# Reading a mixed surface: a two-helix binder on ribosomal protein bS6

A single tryptophan, the only one in the target, lies on a strand at the centre of this site. It offers a broad aromatic surface, but its neighbours are varied: aliphatic side chains, an arginine, lysines, a glutamate and a loop with exposed backbone. A binder therefore has to satisfy greasy, charged and polar patches at once.

The target is small ribosomal subunit protein bS6 from Chloroflexota, a component of the bacterial ribosome. The binder is a small helical protein of 63 residues. Every structure and binding outcome described here came from a structure prediction model, not from an experiment.

Target sequence: MVSNYELIFIVHPSVSDEELAGEITKVSDLVAKLGGSTSEVTQWGRKKLAYPIKKSNEGNYVLAKIDLNPTKIGEFDSSLKMSNTVLRHLIVNPNN

Starting binder sequence: QERERRAREAHEFAKQIYYDVKQDGNLSSSEKRQILKIIRLVYEEYPDEEFKEFLKEVEEVMQ

The predicted pose of the binder on its target:
Amino acid sequence: MVSNYELIFIVHPSVSDEELAGEITKVSDLVAKLGGSTSEVTQWGRKKLAYPIKKSNEGNYVLAKIDLNPTKIGEFDSSLKMSNTVLRHLIVNPNN
Amino acid sequence: QERERRAREAHEFAKQIYYDVKQDGNLSSSEKRQILKIIRLVYEEYPDEEFKEFLKEVEEVMQ
């Protein structure tokens, strides 16, 4: 059983545009490893940050839809928190 | 305690998203709808009176 989630994450500006595809793939691979799938990836691009994150004033926004078993969301969340390249992320469940 | 912390984190990030995007100023109608959807989902998951006032601003700007 999987649920549909919206994922938004900001990638550190030191990750080049060329490397960004690899970072997105790492996130997608993590979801797949946990038995889920990733779709509808949208890159919003580099944005100035209204509030600095870890002393960075810029970040690269990525949005995606993921399907993942709710029992695996905590593990996914923890993995993103431990990433050296993801500055911030948000996972929201449209179907409470 | 954990749910309250998650709510604060989600509310704060929703504001970060909104202000970062608003500051950029080059949003398509599709992007505006995506942002509004995301912020509405945050409110639905973590309802809050102050956040409801913030959502009203987002709705005025992003429609």

In the starting model, binder helix 1 placed Phe13 against target Ile10, Arg88, His89 and Leu90, while Gln16 and Asp20 reached the loop around target Tyr51. Binder helix 2 set Ile35 against target Trp44, Ile38 against Ile8 and Leu63, and Lys37 beside Glu6. In each trial, mutations were made to the best design so far, called the parent.

## 1. Phe13 and three sites on helix 2

The first trial combined Phe13Asp + Ile35Phe + Val42Tyr + Glu45Trp. It ranked far worse, and the parent was kept. In the parent, Phe13 packed against target Ile10, Arg88, His89 and Leu90, Ile35 against Trp44, and Glu45 hydrogen-bonded to the backbone of Asn93. The variant gave no reliable pose, so its new contacts cannot be read. A charged aspartate replacing a buried aromatic ring probably contributed, but the trial does not separate the four.

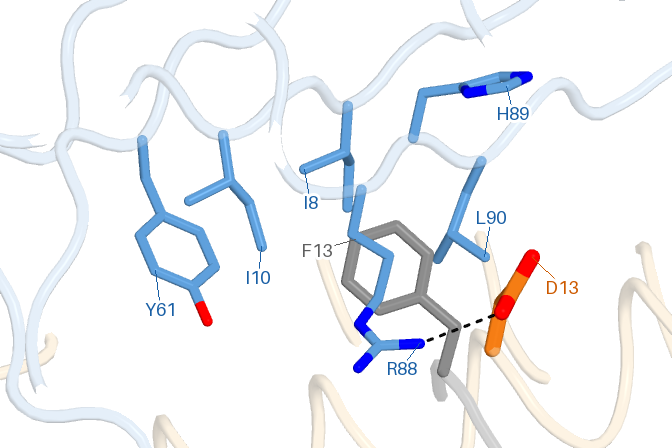
Phe13Asp near target Ile10, Arg88, His89 and Leu90, with the old side chain gray, the new one orange and target residues blue. Dashes in these pictures mark polar contacts in a single prediction; some don't hold up in repeat predictions, and the text doesn't count them.

## 2. The outer face of helix 2

Glu31Gln + Lys37Arg + Leu41Ala + Glu45Met were made together. The combination was predicted to bind better and became the new parent. Gln31 packed against target Trp44, which Glu31 had only grazed. Arg37 kept the salt bridge to Glu6, without the lysine's proximity to target Lys65. Ala41 still touched Val92 and Pro94, and Met45 exchanged a hydrogen bond to the backbone of Asn93 for packing on Val92. A nonpolar methionine plausibly suits that valine, though the gain belongs to the group.

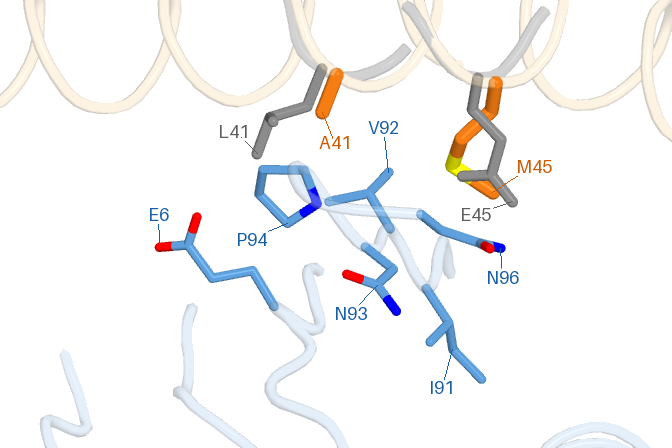
Leu41Ala and Glu45Met beside target Val92, Asn93 and Pro94.

## 3. Reshaping the hydrophobic core

This trial joined Phe13Leu + Ile17Val + Ile38Phe + Met45Tyr. Its predicted effect was strongly negative, leaving the parent in place. Leu13 lost target Ile10 and His89 but kept Arg88 and Leu90. Val17 still met Trp44 and Tyr61 and added Ile8. Phe38 gained Glu6, Leu90 and Val92 while losing Leu63, and Tyr45 moved from Val92 to Asn93. Gln16 also lost its hydrogen bond to Arg88. The larger ring at 38 may have disturbed the fit, since extra contacts there did not rescue the design.

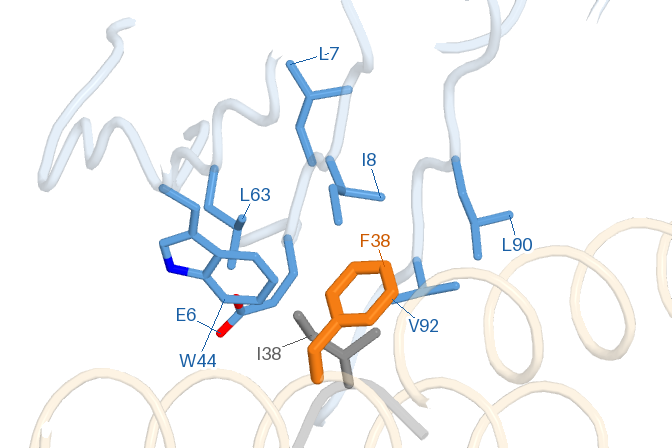
Ile38Phe among target Glu6, Ile8, Leu63, Leu90 and Val92.

## 4. Charge and size on both helices

Ala10Gly + Phe13Ala + Gln16Lys + Arg37Glu made a far poorer predicted binder, and the parent was retained. Ala13 reached only target Leu90. Lys16 lost the hydrogen bonds to Arg88 and to the backbone of Tyr51, and sat close to Arg88 with the same charge. Glu37 replaced a salt bridge to target Glu6 with another like-charge pairing. Gly10, like Ala10, made only slight contact with Leu90. Two charge clashes and a lost aromatic ring are the likely causes, in unknown proportion.

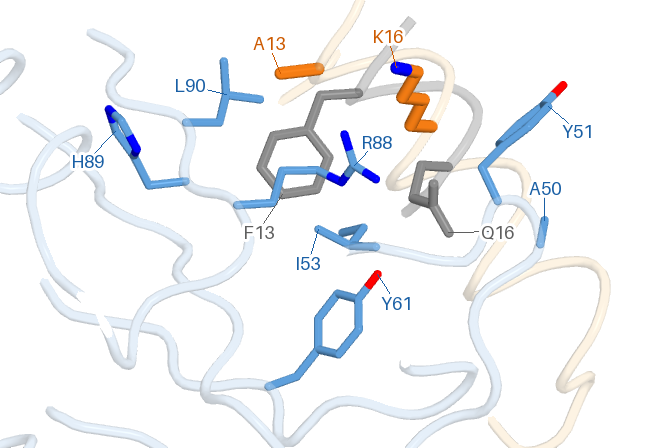
Gln16Lys and Phe13Ala near target Tyr51, Ile53, Arg88 and Leu90.

## 5. Polar groups along helix 1

The mutations were Gln16Ile + Ile17Trp + Tyr19Phe + Gln23Glu. Together they were predicted to be highly deleterious, so they were not carried forward. Ile16 kept packing on target Tyr51 but lost both hydrogen bonds and Ile53. Trp17 gained Ile8 and Leu63 alongside Trp44 and Tyr61. Phe19 no longer held Tyr51, and Glu23 lost the hydrogen bond to the backbone of Lys48. The loss of polar partners may have outweighed the added aromatic contact.

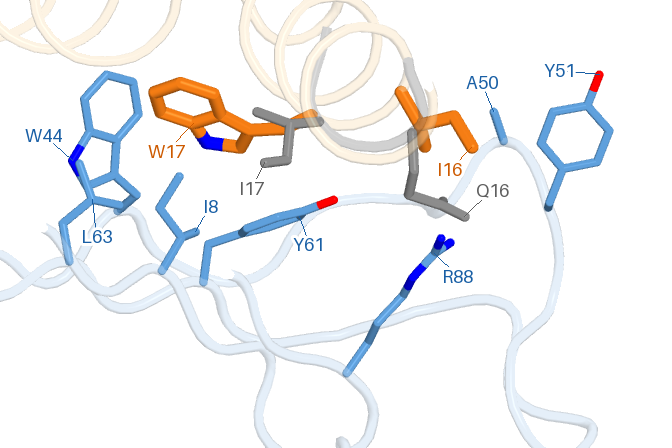
Ile17Trp and Gln16Ile with target Ile8, Trp44, Tyr51, Tyr61 and Arg88.

## 6. Around target Lys47 and Trp44

Lys15Arg + Asp24Glu + Leu27Val + Gln34Ala ranked better than its parent and replaced it. Glu24 kept the salt bridge to target Lys47 and also packed against it, as its longer side chain might allow. Ala34 lost the hydrogen bond to Trp44 and the contact with Leu63, yet still packed on the tryptophan. Positions 15 and 27 had no steady target contact before or after. Ile17 also released Trp44, and Ile38 released Leu63, so the contacts do not fully explain the improvement.

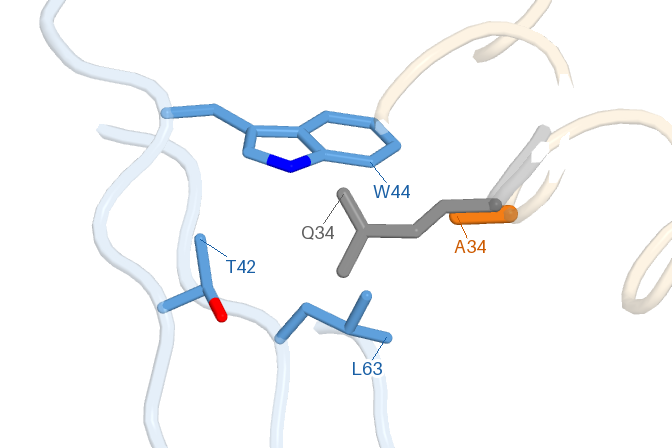
Gln34Ala beside target Trp44 and Leu63.

## 7. Old side chains in the new setting

Arg15Lys + Ala34Gln + Ala41Leu + Met45Glu restored four starting residues. The result ranked worse, and the parent was unchanged. Gln34 regained its hydrogen bond to target Trp44 and its packing on Leu63. Leu41 added Pro94 to Val92, while Glu45 gave up Val92 for a hydrogen bond to the backbone of Asn93. Arg37 again came close to Lys65, a like charge that may have hurt. More contacts did not mean a better prediction here.

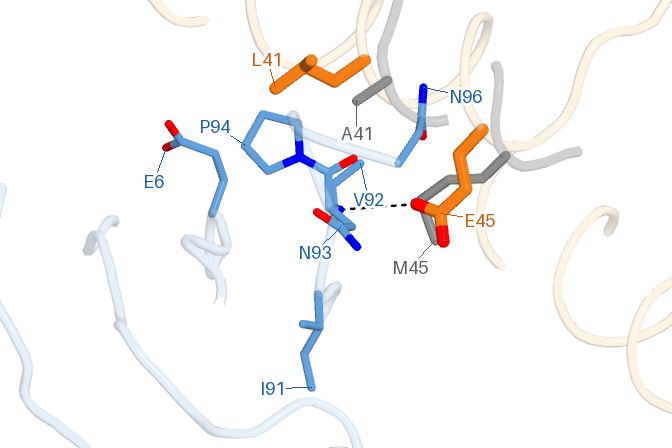
Ala41Leu and Met45Glu near target Val92, Asn93 and Pro94.

## 8. The periphery

Arg6Lys + Asn26Asp + Glu44Gln + Lys52Glu was predicted to be neutral, and the parent was kept. Positions 6, 26 and 52 had no steady contact with the target in either model. Glu44 had packed against target Asn96, whereas Gln44 made only fleeting contact with Asn96 and Pro94. The near-zero effect fits the small part these side chains played at the interface.

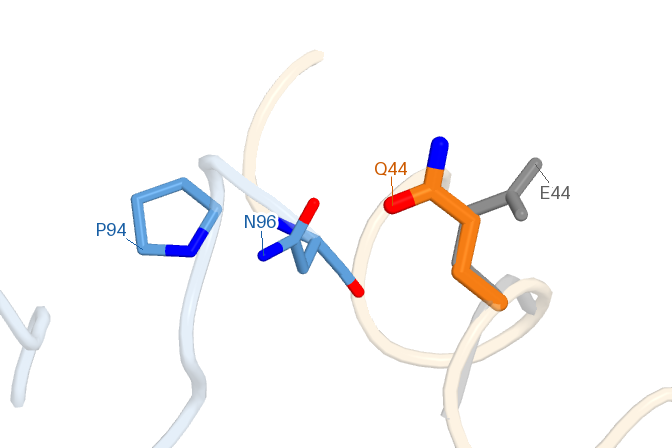
Glu44Gln near target Pro94 and Asn96.

## 9. Neighbours on helix 1, with position 41

For Phe13Tyr + Gln16Met + Ile17Val + Ala41Leu, the predicted effect was strongly negative, and the parent stood. Tyr13 kept target Arg88, His89 and Leu90 but lost Ile10. Met16 packed on Arg88 alone, without the hydrogen bonds or the contacts with Tyr51 and Ile53. Val17 kept Ile8 and Tyr61, and Leu41 added Pro94. Methionine's inability to replace glutamine's polar bonds is a reasonable suspect, but not an isolated one.

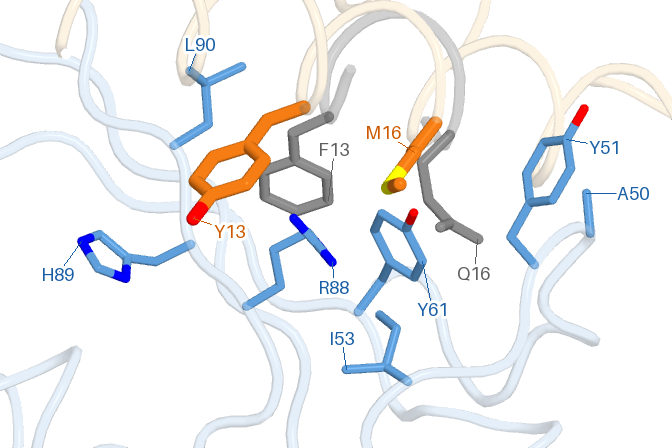
Phe13Tyr and Gln16Met among target Tyr51, Ile53, Arg88, His89 and Leu90.

## 10. Conservative and aromatic swaps

Phe13Met + Val21Ile + Glu24Tyr + Glu44Asp ranked about level with the parent, which was not replaced. Met13 held all four of phenylalanine's target partners: Ile10, Arg88, His89 and Leu90. Ile21 kept Trp44 and Lys47. Tyr24 still packed on Lys47, exchanging the salt bridge for a hydrogen bond to the backbone of Lys48. Asp44 lost Asn96. Preserved hydrophobic contacts probably explain much of this tolerance.

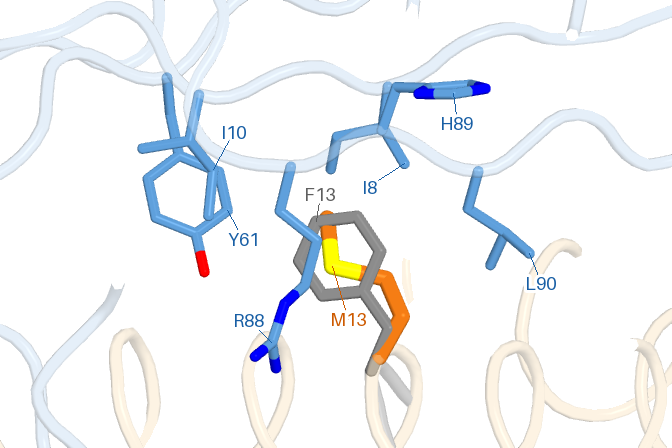
Phe13Met near target Ile10, Arg88, His89 and Leu90.

## 11. Polar replacements on helix 1

The set was Phe13His + Ile17Thr + Tyr19Asn + Gln23Glu. It was predicted to bind far worse, and the parent remained. His13 kept target Arg88 and Leu90 and hydrogen-bonded to the backbone of His89, but lost Ile10. Thr17 lost Ile8, Asn19 lost Tyr51, and Glu23 lost the hydrogen bond to the backbone of Lys48. Putting smaller or more polar groups against a largely hydrophobic patch probably weakened the modelled interface.

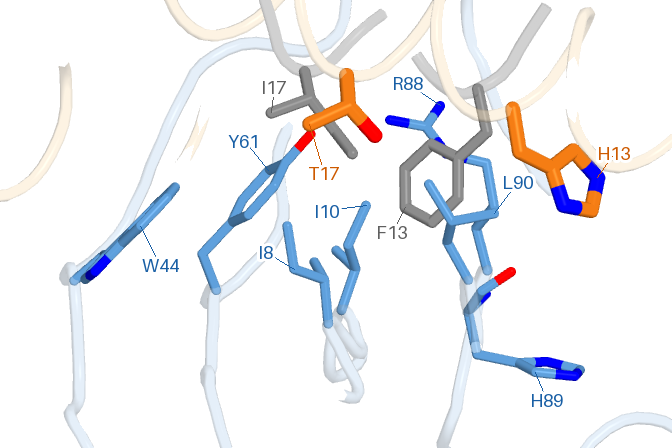
Phe13His and Ile17Thr near target Ile8, Ile10, Tyr61, Arg88 and Leu90.

## 12. Methionine at two sites

Gln16Met + Ile17Leu + Glu24Asp + Ala41Met was a poorer predicted binder, so the parent was kept. Met16 packed against target Ile10, Ile53 and Arg88 but lost its hydrogen bonds to Arg88 and the backbone of Tyr51. Leu17 released Ile8. Asp24 kept the salt bridge to Lys47 without the packing, and Met41 spread over Glu6, Val92 and Pro94. The missing polar bonds at 16 may again have mattered.

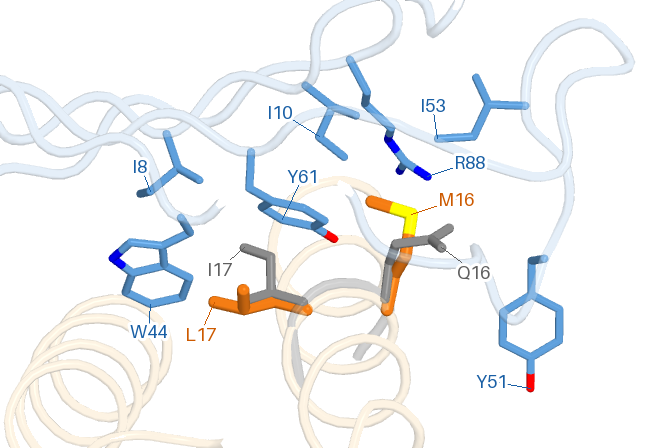
Gln16Met and Ile17Leu near target Ile8, Ile10, Ile53, Tyr61 and Arg88.

## 13. A salt bridge removed

Glu12Ala + Ile17Leu + Ile35Met + Arg37Lys came out about equal to the parent, which was retained. Ala12 lost the salt bridge to target Arg88. Leu17 kept Ile8 and Tyr61 and gained Trp44, while Met35 only brushed that tryptophan. Lys37 preserved the salt bridge to Glu6, with Lys65 nearby. Retaining the positive charge at 37 and a hydrophobic residue at 17 may have helped offset the losses.

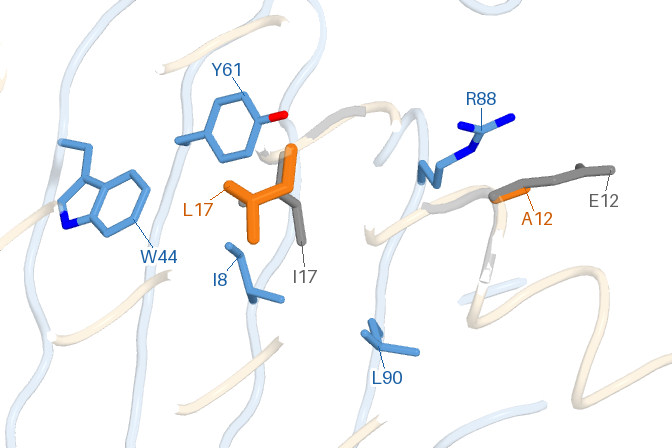
Ile17Leu and Glu12Ala with target Ile8, Trp44, Tyr61 and Arg88.

## 14. Threonine at position 16

Arg15Lys + Gln16Thr + Glu24Tyr + Arg37Lys ranked far worse, and the parent stayed. Thr16 made only weak contact with target Tyr51, Tyr61 and Arg88, losing both hydrogen bonds. Tyr24 and Lys37 kept useful contacts with Lys47 and Glu6, and each mutation had also appeared in a neutral trial. Suspicion therefore falls on the shorter threonine, although Arg15Lys, at a site without target contact, was also present.

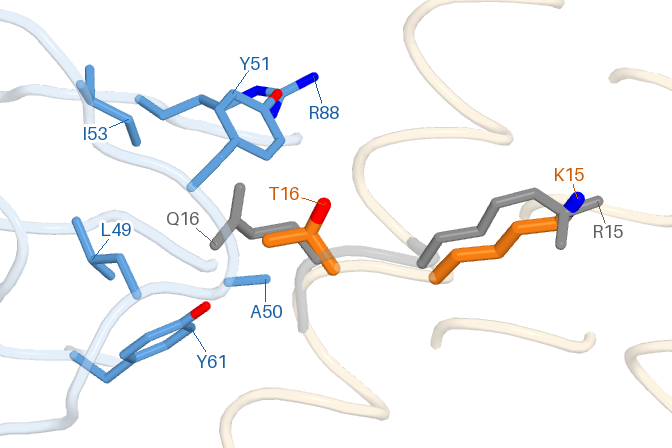
Gln16Thr and Arg15Lys near target Tyr51, Ile53, Tyr61 and Arg88.

## 15. Trading size on helix 2

With Arg15Phe + Gln23Phe + Ile38Ala + Val42Leu, the design was predicted to bind far worse, and the parent held. Phe15 and Phe23 found no steady target contact, so the hydrogen bond from Gln23 to the backbone of Lys48 was gone. Ala38 barely met Ile8 and Val92, while Leu42 packed more firmly on Leu90 and Val92. The small alanine probably left the contact with Ile8 underfilled.

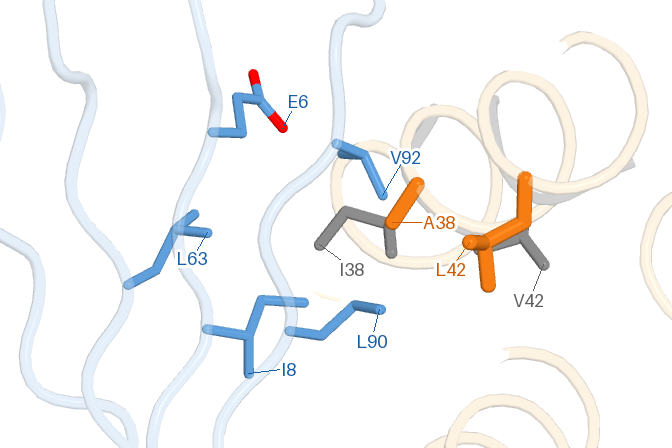
Ile38Ala and Val42Leu near target Ile8, Leu90 and Val92.

## 16. An acid in the hydrophobic patch

Glu12Val + Ile17Glu + Gln23Met + Val42Ala was predicted to be strongly deleterious, and the parent was kept. In the parent, Ile17 packed on target Ile8 and Tyr61, Glu12 paired with Arg88, and Gln23 hydrogen-bonded to the backbone of Lys48. No trustworthy pose emerged for the variant, so its contacts remain unknown. A charged glutamate in place of isoleucine is a likely problem, though not a proven sole cause.

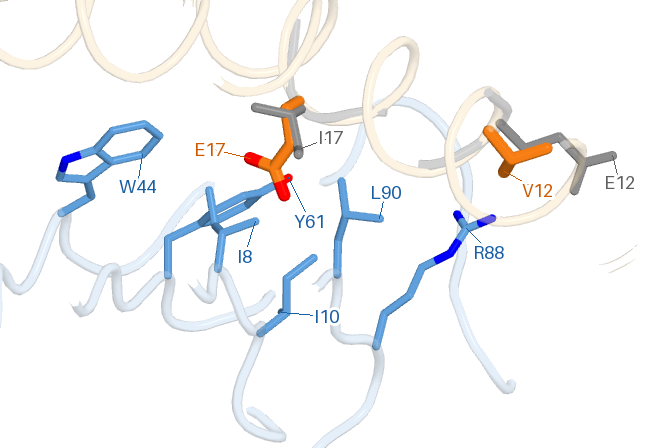
Ile17Glu and Glu12Val laid onto the earlier design's pose, near target Ile8, Tyr61 and Arg88.

## 17. Large aromatics at 12 and 16

Glu12Tyr + Phe13Leu + Gln16Trp + Asp20Asn was a far poorer predicted binder than the parent, which stood. Trp16 touched target Ile10, Leu49, Tyr51, Ile53 and Arg88 but lost glutamine's hydrogen bonds. Tyr12 lost the salt bridge to Arg88, and Leu13 lost Ile10 and His89. Asn20 kept its hydrogen bonds to Tyr61 and the backbone of Ala50. The bulky tryptophan may have disturbed its surroundings, as Ile17 and Val21 also lost contacts.

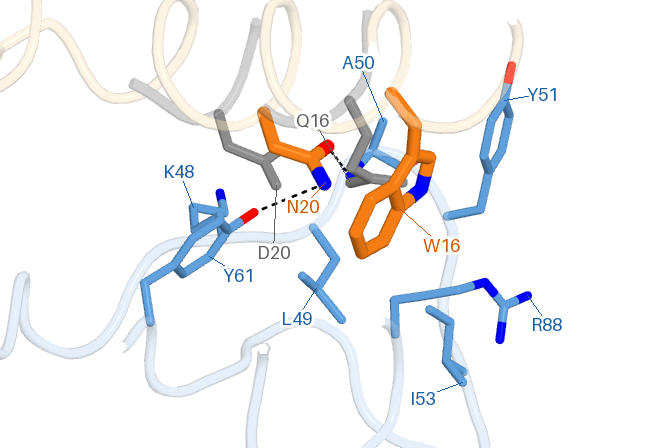
Gln16Trp and Asp20Asn near target Leu49, Ala50, Tyr51, Ile53 and Tyr61.

## 18. Leucines and a reversed charge

Phe13Leu + Ile17Leu + Glu24Asp + Arg37Glu ranked worse, and the parent was not displaced. Leu13 kept target Arg88, His89 and Leu90 but not Ile10. Leu17 exchanged Ile8 for Trp44, and Asp24 retained the salt bridge to Lys47. Glu37 sat beside Glu6 with the same charge, the clearest chemical mismatch in the set.

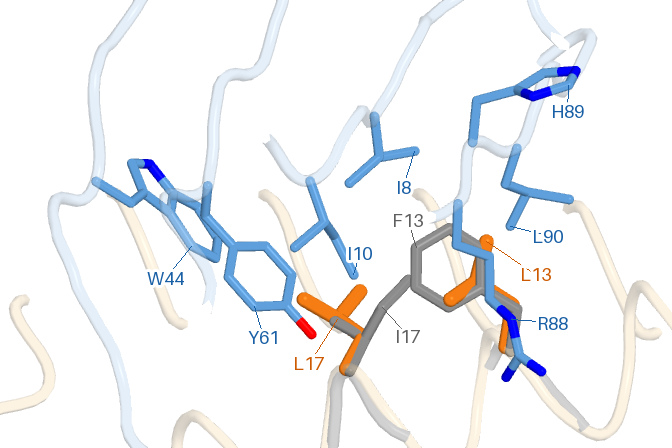
Phe13Leu and Ile17Leu among target Ile8, Ile10, Trp44, Tyr61 and Leu90.

## 19. Lysine facing lysine

Glu24Lys + Ala34Val + Ile38Phe + Val42Ala had a strongly negative predicted effect, so the parent remained. Lys24 lost its hold on target Lys47, as expected when the charges match. Val34 added Leu63 to Trp44, and Phe38 spread over Glu6, Leu7, Ile8, Leu90 and Val92. Ala42 lost its slight contacts, and Met45 came away from Val92. Broader contact at 38 again failed to bring a better prediction.

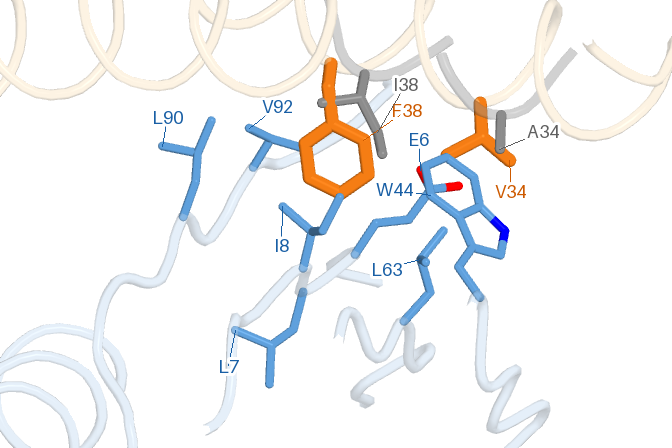
Ile38Phe and Ala34Val near target Glu6, Ile8, Trp44, Leu63 and Val92.

## The best design

The best design overall was the one from trial 6, predicted to bind far better than the start. It carries Lys15Arg, Asp24Glu, Leu27Val, Glu31Gln, Gln34Ala, Lys37Arg, Leu41Ala and Glu45Met, and its modelled interface is confident.

Final binder sequence: QERERRAREAHEFARQIYYDVKQEGNVSSSQKRAILRIIRAVYEMYPDEEFKEFLKEVEEVMQ

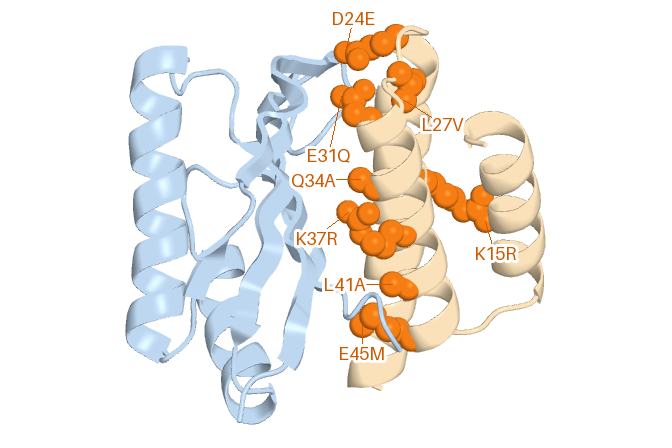
The whole final complex, with the target pale blue, the binder pale orange and side chains changed from the start shown as orange spheres.

## What this target wants from a binder

The predictions favor a large, flexible or aromatic hydrophobic residue at binder position 13, facing target Ile10, Arg88, His89 and Leu90. Phenylalanine was best, and methionine was tolerated when it kept all four contacts. Position 17 favors isoleucine, with leucine acceptable in one setting; valine, threonine, tryptophan and glutamate all appeared in much poorer designs.

Glutamine at 16 looks valuable because it combines packing with hydrogen bonds to target Arg88 and the backbone of Tyr51. Every trial that replaced it ranked worse, though always with other mutations. Gln23, which bonds to the backbone of Lys48, shows the same pattern with the same caveat.

Charge should complement the target. Position 37 wants a positive side chain opposite Glu6, and both trials with glutamate there ranked worse. Position 24 favors glutamate opposite Lys47; tyrosine appeared in one neutral design, while lysine appeared in a far worse one. The salt bridge from Glu12 to Arg88 seems less essential, since a design without it was neutral.

On helix 2, the predictions favor isoleucine at 38, small alanines at 34 and 41, and methionine at 45, although the gains at the last three came in groups. Positions 6, 26, 44 and 52 appear permissive to the changes tried. What to avoid is charge in the hydrophobic patch, like charges facing each other, and bulk added simply to collect more contacts.